# An antibody Fv against ribosomal protein L32

The target is the 50S ribosomal protein L32 from Verrucomicrobiae: MATTQERNQNRSRPTKSNSERRKRQAVHRKRLVALGMDEAVVALMSSKDVRDKLKRPAKVAKEFADKK

The starting Fv, numbered sequentially along its heavy (H:) and light (L:) chains: VH: EVQLQQSGAELVKPGASVKLSCKASGYSFIYRAIHWVKQRPGQGLEWIGLIVPYNDTPYYNEKFKTRATLTVDKSSSTAYMQLSSLTSEDSAVYYCARPGVGPIPRLFAVWGTGTTVTVSS VL: QIVLTQSPALMAASPGEKVTITCSVSSSSSDSRFHWYQQKSETSPKPWIYGASNLVSGVPIRFSGSGSGTSYSLTISSLEAEDAATYYCQQSGVRTTTFGGGTKLEIK

Folding the sequences together gives this model.
């Protein structure tokens, strides 16, 4: 008696659209602003610079605090 | 601790230009915009524009775009506003201002003391 | 072009009275932020109320702010002599900002 296995065929997901990439970048930029960066500055930063800053969030928060 | 020190009063003739300065201290200068605000005697606040020192990028109120020029000198932590083709309508106090830190977006938390410009014949 | 209209432009009230100042905004979006400033003569404006309703540290609790979208108000529950000033509303986006024309509040 042969057992037939039925595979659950999940379709390949398409690669993420440009819209989805922009949404993720917007989330990253909002995180930098929440850490204390000026929105006007963050809007002009490259995607790479934004990701690089987010690798060190405690450093970012300290760097952008006002001096007492 | 955080301060915006503005240049002294200016007396200038119509048609001339003036360049006002705003020296920042107590924070990382390149990572916050400097805004400029005009106030005529006995009148309200009027936004001129902002400059982002990070890459020298200005944004202007359309009303001022043809006559105002915003610049920075990163080495001295100083923002400048140049205003050209002056008329009596330009007689005002000019403030620089900076947004605050933390989750309070776009609140002008720190203001300079203002520079009075008088345009007279 | 965003326009902020404050009302009234000028008012006088007696100590102890309730004062309400309004600001209407020609258009608003979810990215807009709304603030109030106090200015006394010969001085720079001071931040007063942020995000429409939050008092800046040191602002007396007799002040309150309310509103959303295109309609905002600042209220003083019981006027004090020291509250004589001009009050400005502000709406800002990331790269632009607009102030209202101001409300000058005088003590009778």
């Amino acid at each position: 008696m042969a057992t037939t296995q039925e595979r659950n065929q999940n379709r390949s997901r398409p690669t993420k659209s440009n819209s989805e990439r922009r949404k993720r970048q917007a989330v990253h930029r909002k995180r930098l602003v929440a850490l204390g960066m000026d929105e006007a500055v963050v809007a002009l930063m490259s995607s790479k610079d934004v990701r690089d800053k987010l690798k060190r969030p405690a450093k970012v928060a300290k760097e952008f605090a006002d001096k007492k | 601790e955080v301060q915006l020190q503005q240049s002294g009063a200016e007396l200038v003739k119509p048609g001339a230009s003036v360049k006002l300065s705003c020296k920042a201290s107590g924070y990382s200068f390149i990572y916050r915009a400097i805004h400029w605000v005009k106030q005529r005697p006995g009148q309200g606040l009027e936004w001129i524009g902002l400059i982002v020192p990070y890459n020298d990028t200005p944004y202007y109120n359309e009303k001022f775009k043809t006559r105002a020029t915003l610049t920075v000198d990163k080495s001295s932590s100083t923002a400048y506003m140049q205003l050209s083709s002056l008329t009596s309508e330009d007689s005002a106090v000019y403030y620089c201002a900076r947004p605050g830190v933390g989750p309070i977006p776009r609140l002008f938390a720190v203001w300079g003391t203002g520079t009075t410009v008088t345009v007279s014949s | 072009q965003i326009v902020l209209t404050q009302s009234p432009a000028l008012m006088a009230a007696s100590p102890g009275e309730k004062v309400t100042i309004t600001c209407s905004v020609s258009s608003s979006s979810s990215d807009s932020r709304f603030h109030w400033y106090q200015q006394k003569s010969e001085t720079s404006p001071k931040p007063w109320i942020y995000g429409a309703s939050n008092l800046v540290s040191g602002v007396p609790i007799r002040f309150s702010g309310s509103g959303s979208g295109t309609s905002y108000s600042l209220t003083i529950s019981s006027l004090e002599a020291e509250d004589a000033a001009t009050y400005y509303c502000q709406q800002s986006g990331v790269r632009t900002t607009t102030f209202g024309g101001g409300t000058k509040l005088e003590i009778k």

Every structure and outcome described here comes from a model's prediction, and none has been measured in an experiment.

## Round 1: H:Y54N and H:Y59R

We begin with H:Y54N and H:Y59R, and predicted affinity falls. H:Tyr54 rests against the target's Val41 and Met45 and hydrogen-bonds to its Asp49, while the shorter asparagine holds on to nothing. H:Tyr59 only grazes target Leu44, and arginine finds no lasting partner. The missing ring at H:54 seems the likelier cause, and we keep the starting design.

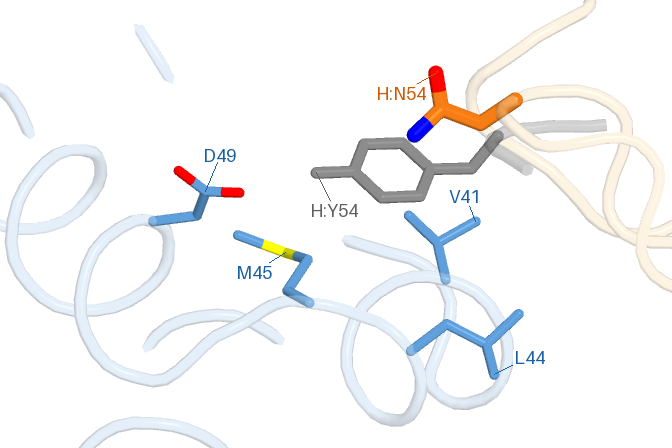
H:Y54N near target Val41, Met45 and Asp49, with the old side chain gray, the new one orange and the target's residues blue. The close-ups each come from a single predicted structure, whose polar contacts are dashed; the discussion ignores those that don't recur across predictions.

## Round 2: H:V52A and H:P105D

With H:V52A and H:P105D, the ranking hardly moves, so neither is kept. H:Val52 sits on a hydrophobic helix face formed by the target's Ala40, Val41 and Leu44, which alanine scarcely reaches. H:Asp105 brings a like charge near target Glu39. Gains elsewhere, including a salt bridge from H:Arg32 to target Asp66, may offset these apparent costs.

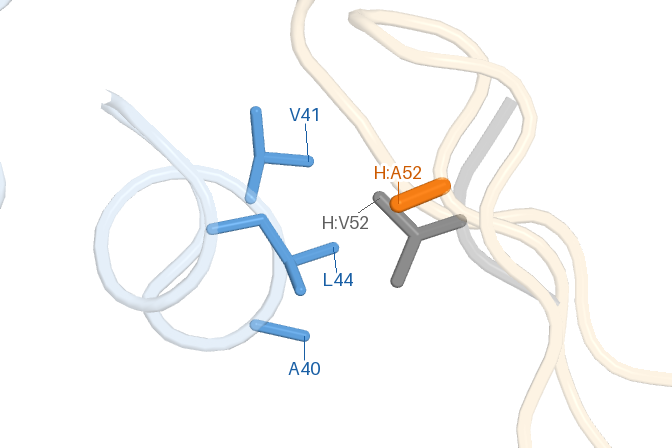
H:V52A beside target Ala40, Val41 and Leu44.

## Round 3: H:I30W and H:V101D

H:I30W and H:V101D leave predicted affinity about level, and the running best stands. Tryptophan gives up the faint touch of H:Ile30 on target Val41. In CDR-H3, H:Asp101 leans on target Phe64, and H:Gly102 gains a backbone hydrogen bond to that residue. Meanwhile the heavy chain's first residues release the target's tail, so the changes may cancel.

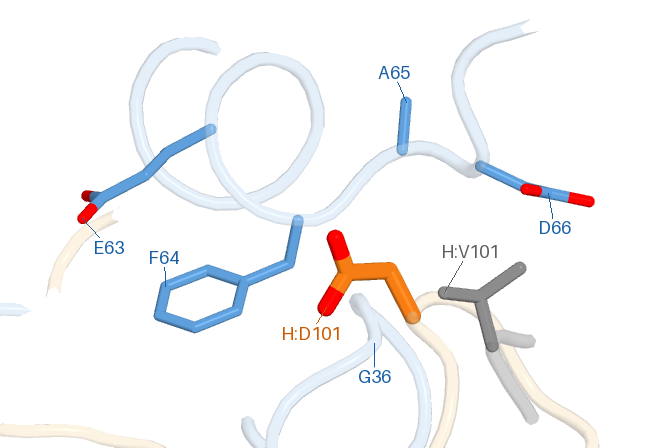
H:V101D near target Phe64, Ala65 and Asp66.

## Round 4: H:R32K and H:Y54V

The pair H:R32K and H:Y54V is strongly disfavored by the calculation. In the running best, H:Arg32 hydrogen-bonds to the target's backbone at Gly36 and Phe64. Lysine keeps the charge with fewer hydrogen-bond donors, and valine lacks the reach and hydroxyl of H:Tyr54. The model cannot place this variant reliably, so these explanations remain conjecture.

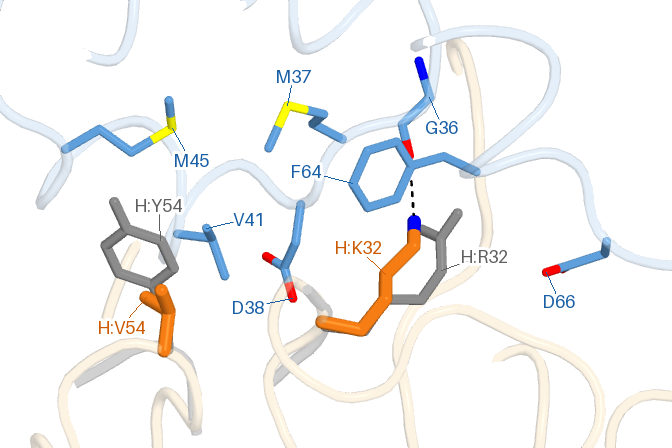
H:R32K and H:Y54V among target Gly36, Asp38, Val41, Met45 and Phe64.

## Round 5: H:Y31H and H:R32N

Next come H:Y31H and H:R32N, and the design ranks lower. H:Tyr31 normally lies against the target's Met37 and Phe64, and a smaller, more polar histidine may cover them less well. Asparagine may be too short for the backbone bonds of H:Arg32. Again the modelled complex is too uncertain to show new contacts.

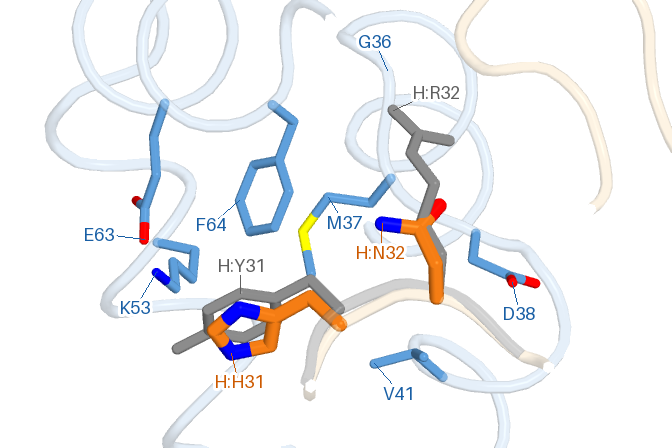
H:Y31H and H:R32N with target Gly36, Met37, Asp38 and Phe64.

## Round 6: H:N55E and H:T57N

Together, H:N55E and H:T57N are expected to reduce affinity. Both original CDR-H2 residues touch the target's Leu44. Adding a charge and removing threonine's methyl group plausibly makes a poorer setting for leucine, though no dependable structure is available to check this.

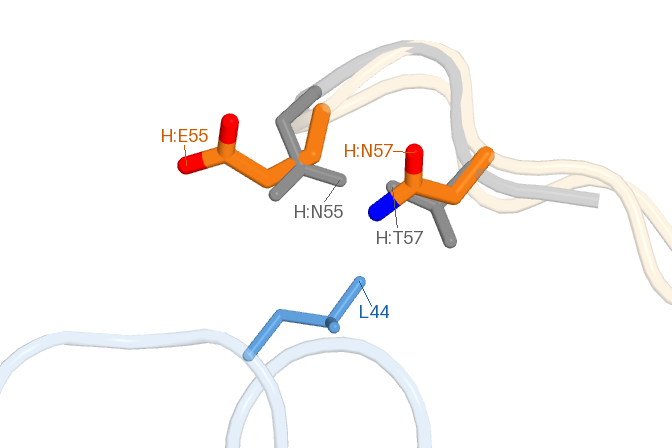
H:N55E and H:T57N around target Leu44.

## Round 7: H:R32Q and L:R95F

With H:R32Q and L:R95F, predicted affinity rises, and this becomes the running best. L:Arg95 merely brushes the target's Ala43, whereas phenylalanine spreads across Ala40, Ala43 and Leu44 on the target helix. H:Gln32 gives up arginine's backbone bonds and settles against target Phe64. An aromatic ring on a hydrophobic patch is an attractive explanation, but we cannot divide the credit between the replacements.

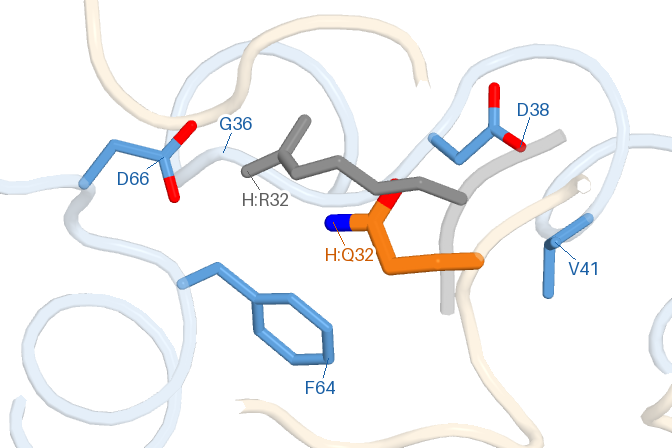
H:R32Q near target Gly36, Asp38 and Phe64.

## Round 8: H:S28L and H:A33N

Adding H:S28L and H:A33N makes the design rank far lower. Leucine contacts the target's Glu63 and Phe64 but loses serine's hydrogen bond to Glu63. H:Ala33 bonds to target Asp38 through its backbone, and asparagine also bonds to that residue. Nearby, H:Tyr31 loses target Val41 and Met45, and H:Val52 loses Ala40, suggesting that the added bulk disturbs the fit.

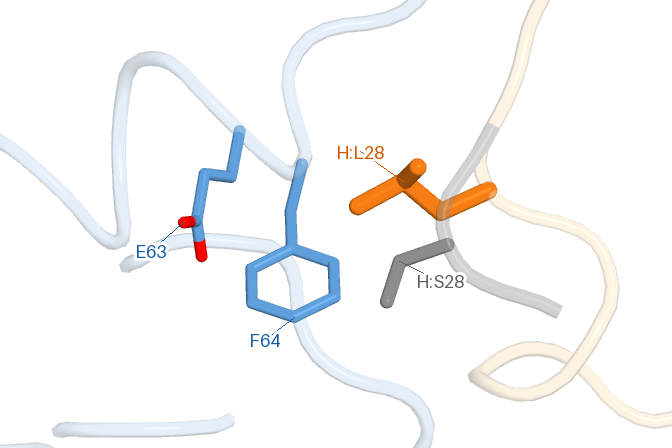
H:S28L beside target Glu63 and Phe64.

## Round 9: H:S28K and H:R98K

A design with H:S28K and H:R98K is less likely to bind, by the model. H:Lys28 forms a salt bridge with the target's Glu63, but the bridge from H:Arg98 to target Asp66 disappears. Positive charge alone may be insufficient at H:98, where arginine offers longer reach and a forked end suited to a carboxylate.

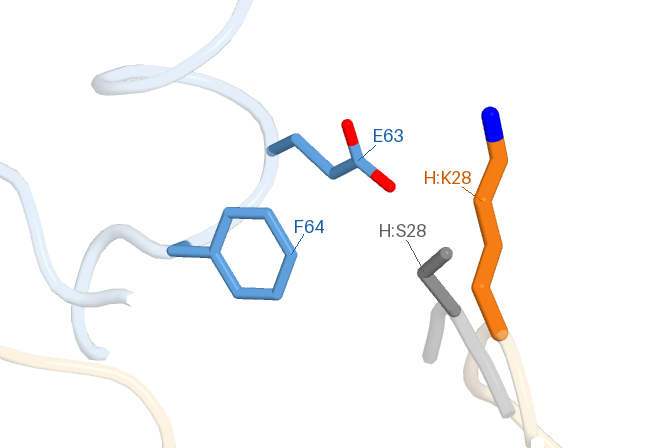
H:S28K with target Glu63 and Phe64.

## Round 10: H:P99R and H:V101I

The calculation favors H:P99R with H:V101I, and both join the running best. H:Pro99 skims the target's Asp38, while arginine has no stable partner. H:Ile101 stays on target Asp66 and reaches Gly36, leaving valine's contacts with Phe64 and Ala65. Hydrogen bonds return from H:Gly26 and H:Ser28 to the target's backbone at Lys67 and Glu63, respectively. The benefit may therefore be indirect, through a reshaped CDR-H3.

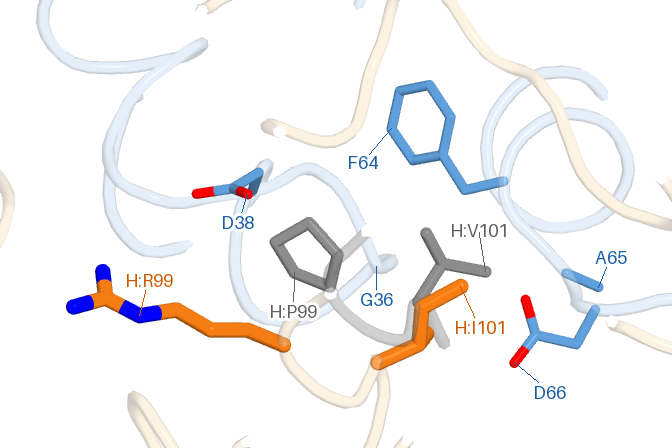
H:V101I and H:P99R near target Gly36, Asp38, Phe64 and Asp66.

## Round 11: H:S28P and H:Y54F

H:S28P and H:Y54F lower predicted affinity relative to the new running best. Proline touches the target's Phe64 but drops serine's bond to the Glu63 backbone. H:Phe54 still covers target Val41 and Met45, yet has no hydroxyl for Asp49. Each replacement removes a hydrogen bond, and either loss could matter.

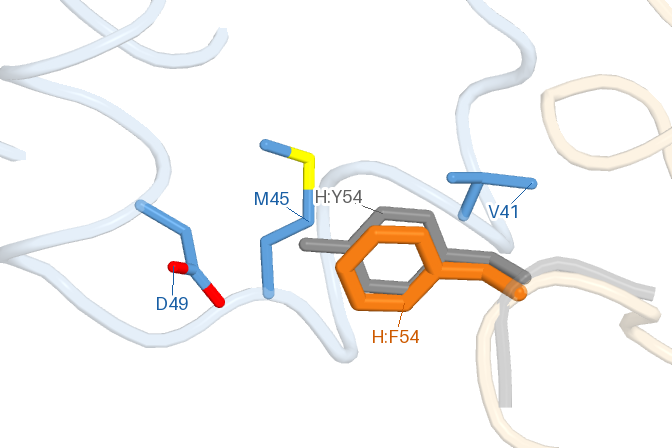
H:Y54F beside target Val41, Met45 and Asp49.

## Round 12: H:Y54R and H:R98Y

With H:Y54R and H:R98Y, predicted affinity falls sharply. H:Arg54 makes a salt bridge to the target's Asp49 but abandons Val41 and Met45. H:Tyr98 loses the bridge to target Asp66, although H:Arg99 gains one to Asp38. New charge pairs apparently cannot make up for the hydrophobic contact and the hold on the target's tail.

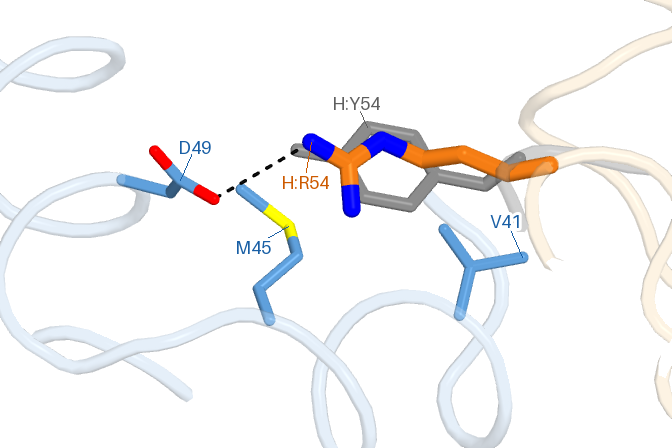
H:Y54R with target Val41, Met45 and Asp49.

## Round 13: H:Y27F and H:V52Y

The combination of H:Y27F and H:V52Y ranks much lower. Where valine meets the target's Ala40, Val41 and Leu44, tyrosine retains only Val41, perhaps because it is too large. H:Phe27 remains at the fringe of target Asp66, but its neighbors H:Ser28 and H:Tyr31 lose hydrogen bonds to the target's backbone. Either replacement could have shifted that loop.

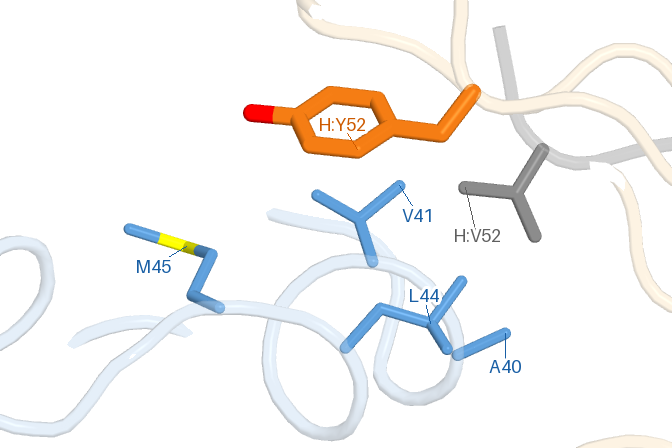
H:V52Y near target Ala40, Val41, Leu44 and Met45.

## Round 14: H:Y27L and L:V94F

H:Y27L with L:V94F is expected to reduce affinity greatly. L:Phe94 keeps the target's Glu39 but moves from Ala40 to Ala43. Position H:27 hardly meets the target before or after, yet H:Gly26 and H:Gln32 lose bonds to the target's backbone. One reading is that H:Tyr27 supports the shape of CDR-H1.

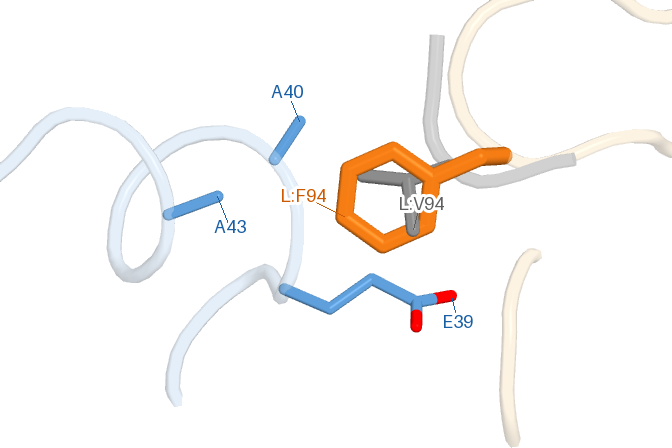
L:V94F beside target Glu39, Ala40 and Ala43.

## Round 15: H:G26Y and H:V52M

Now take H:G26Y and H:V52M, which the calculation heavily disfavors. Methionine preserves valine's contacts with the target's Ala40, Val41 and Leu44. H:Tyr26, however, loses glycine's backbone bond to target Lys67, and other CDR-H1 hydrogen bonds go too. Glycine may permit a backbone shape this loop needs, though methionine's bulk could also contribute.

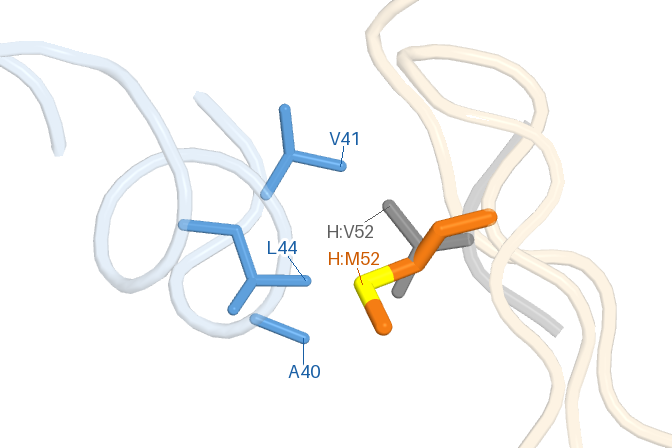
H:V52M with target Ala40, Val41 and Leu44.

## Round 16: H:Y27I and H:Y31Q

H:Y27I and H:Y31Q make binding far less likely, by the model. In the running best, H:Tyr31 contacts the target's Met37, Lys53, Glu63 and Phe64, and hydrogen-bonds to Lys53 and the Asp38 backbone. Glutamine keeps only Phe64. H:Ile27 reaches target Glu63, but neighboring hydrogen bonds vanish. Losing the broad ring at H:31 probably adds to a disturbance of the whole loop.

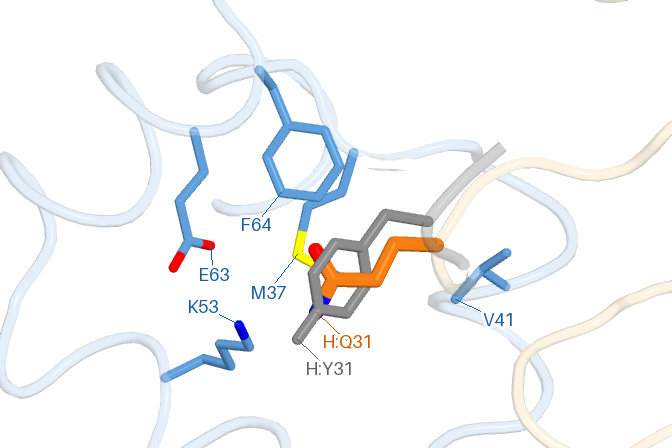
H:Y31Q among target Met37, Lys53, Glu63 and Phe64.

## Round 17: H:P105N and L:V94W

The design carrying H:P105N and L:V94W ranks lower. Position H:105 stays peripheral with either side chain. L:Trp94 trades valine's contacts with the target's Glu39 and Ala40 for Ala43, and H:Ile101 lets go of target Asp66. Like phenylalanine earlier, this large ring may fit poorly beside Ala40.

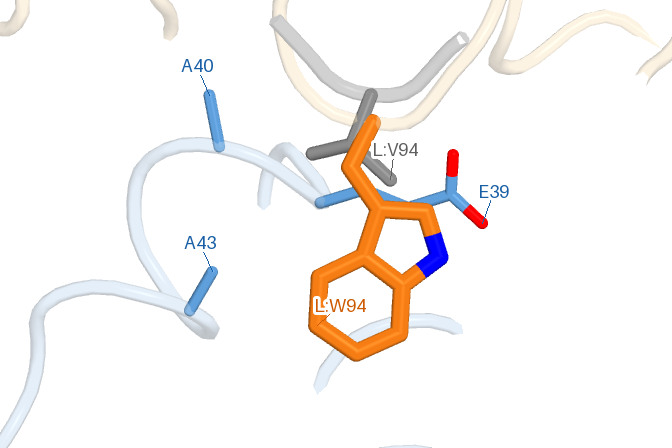
L:V94W near target Glu39, Ala40 and Ala43.

## Round 18: H:G26L and H:Y54F

With H:G26L and H:Y54F, predicted affinity drops steeply. Leucine loses glycine's backbone bond to the target's Lys67. H:Phe54 touches target Met45 and Asp49, but without the hydrogen bond or the Val41 contact. The fall exceeds that of round 11, which also includes H:Y54F, hinting that replacing H:Gly26 is costly in itself.

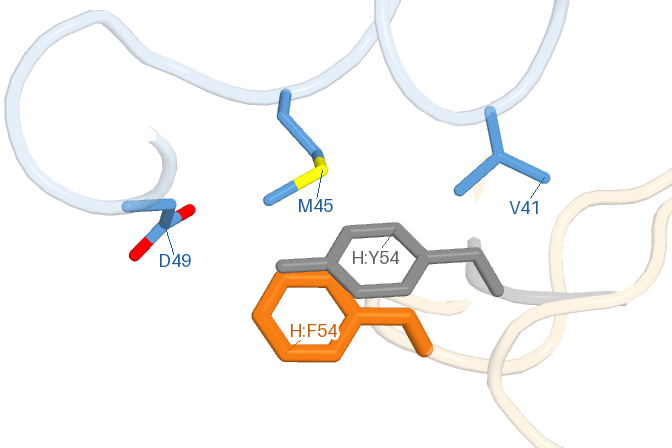
H:Y54F with target Val41, Met45 and Asp49.

## The design with H:R32Q, H:P99R, H:V101I and L:R95F

The overall best comes from round 10. It ranks far higher than the start, and its interface is predicted with confidence.

Its sequence is: VH: EVQLQQSGAELVKPGASVKLSCKASGYSFIYQAIHWVKQRPGQGLEWIGLIVPYNDTPYYNEKFKTRATLTVDKSSSTAYMQLSSLTSEDSAVYYCARRGIGPIPRLFAVWGTGTTVTVSS VL: QIVLTQSPALMAASPGEKVTITCSVSSSSSDSRFHWYQQKSETSPKPWIYGASNLVSGVPIRFSGSGSGTSYSLTISSLEAEDAATYYCQQSGVFTTTFGGGTKLEIK

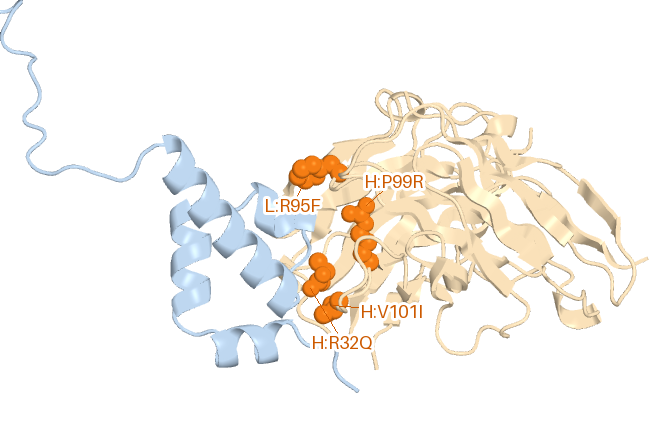
The whole final complex, with the target pale blue, the binder pale orange and the side chains that differ from the start as orange spheres.

So what does this target want? Because the replacements come in pairs, preferences at single positions are inferences. On the target helix bearing Ala40, Val41, Ala43 and Leu44, the predictions favor hydrophobic cover of suitable size: compact valines at H:52 and L:94, and an aromatic ring at L:95, with uncharged H:Asn55 and H:Thr57 alongside. At H:54 they favor tyrosine, whose ring meets target Val41 and Met45 while its hydroxyl reaches Asp49.

Along the target's Gly36 to Asp38 loop and its tail, they favor a network of hydrogen bonds from H:Gly26, H:Ser28, H:Gln32 and H:Ala33, around the aromatic H:Tyr31. Aliphatic H:Ile101 touches both segments, and arginines at H:98 and H:106 pair with target Asp66 and Glu39, respectively.

The predictions disfavor extra bulk at H:26, H:28, H:33, H:52 and L:94, and giving up H:Tyr31, H:Tyr54 or H:Arg98, even when a new salt bridge appears. They also favor keeping H:Tyr27, which hardly contacts the target but may hold its neighbors in place.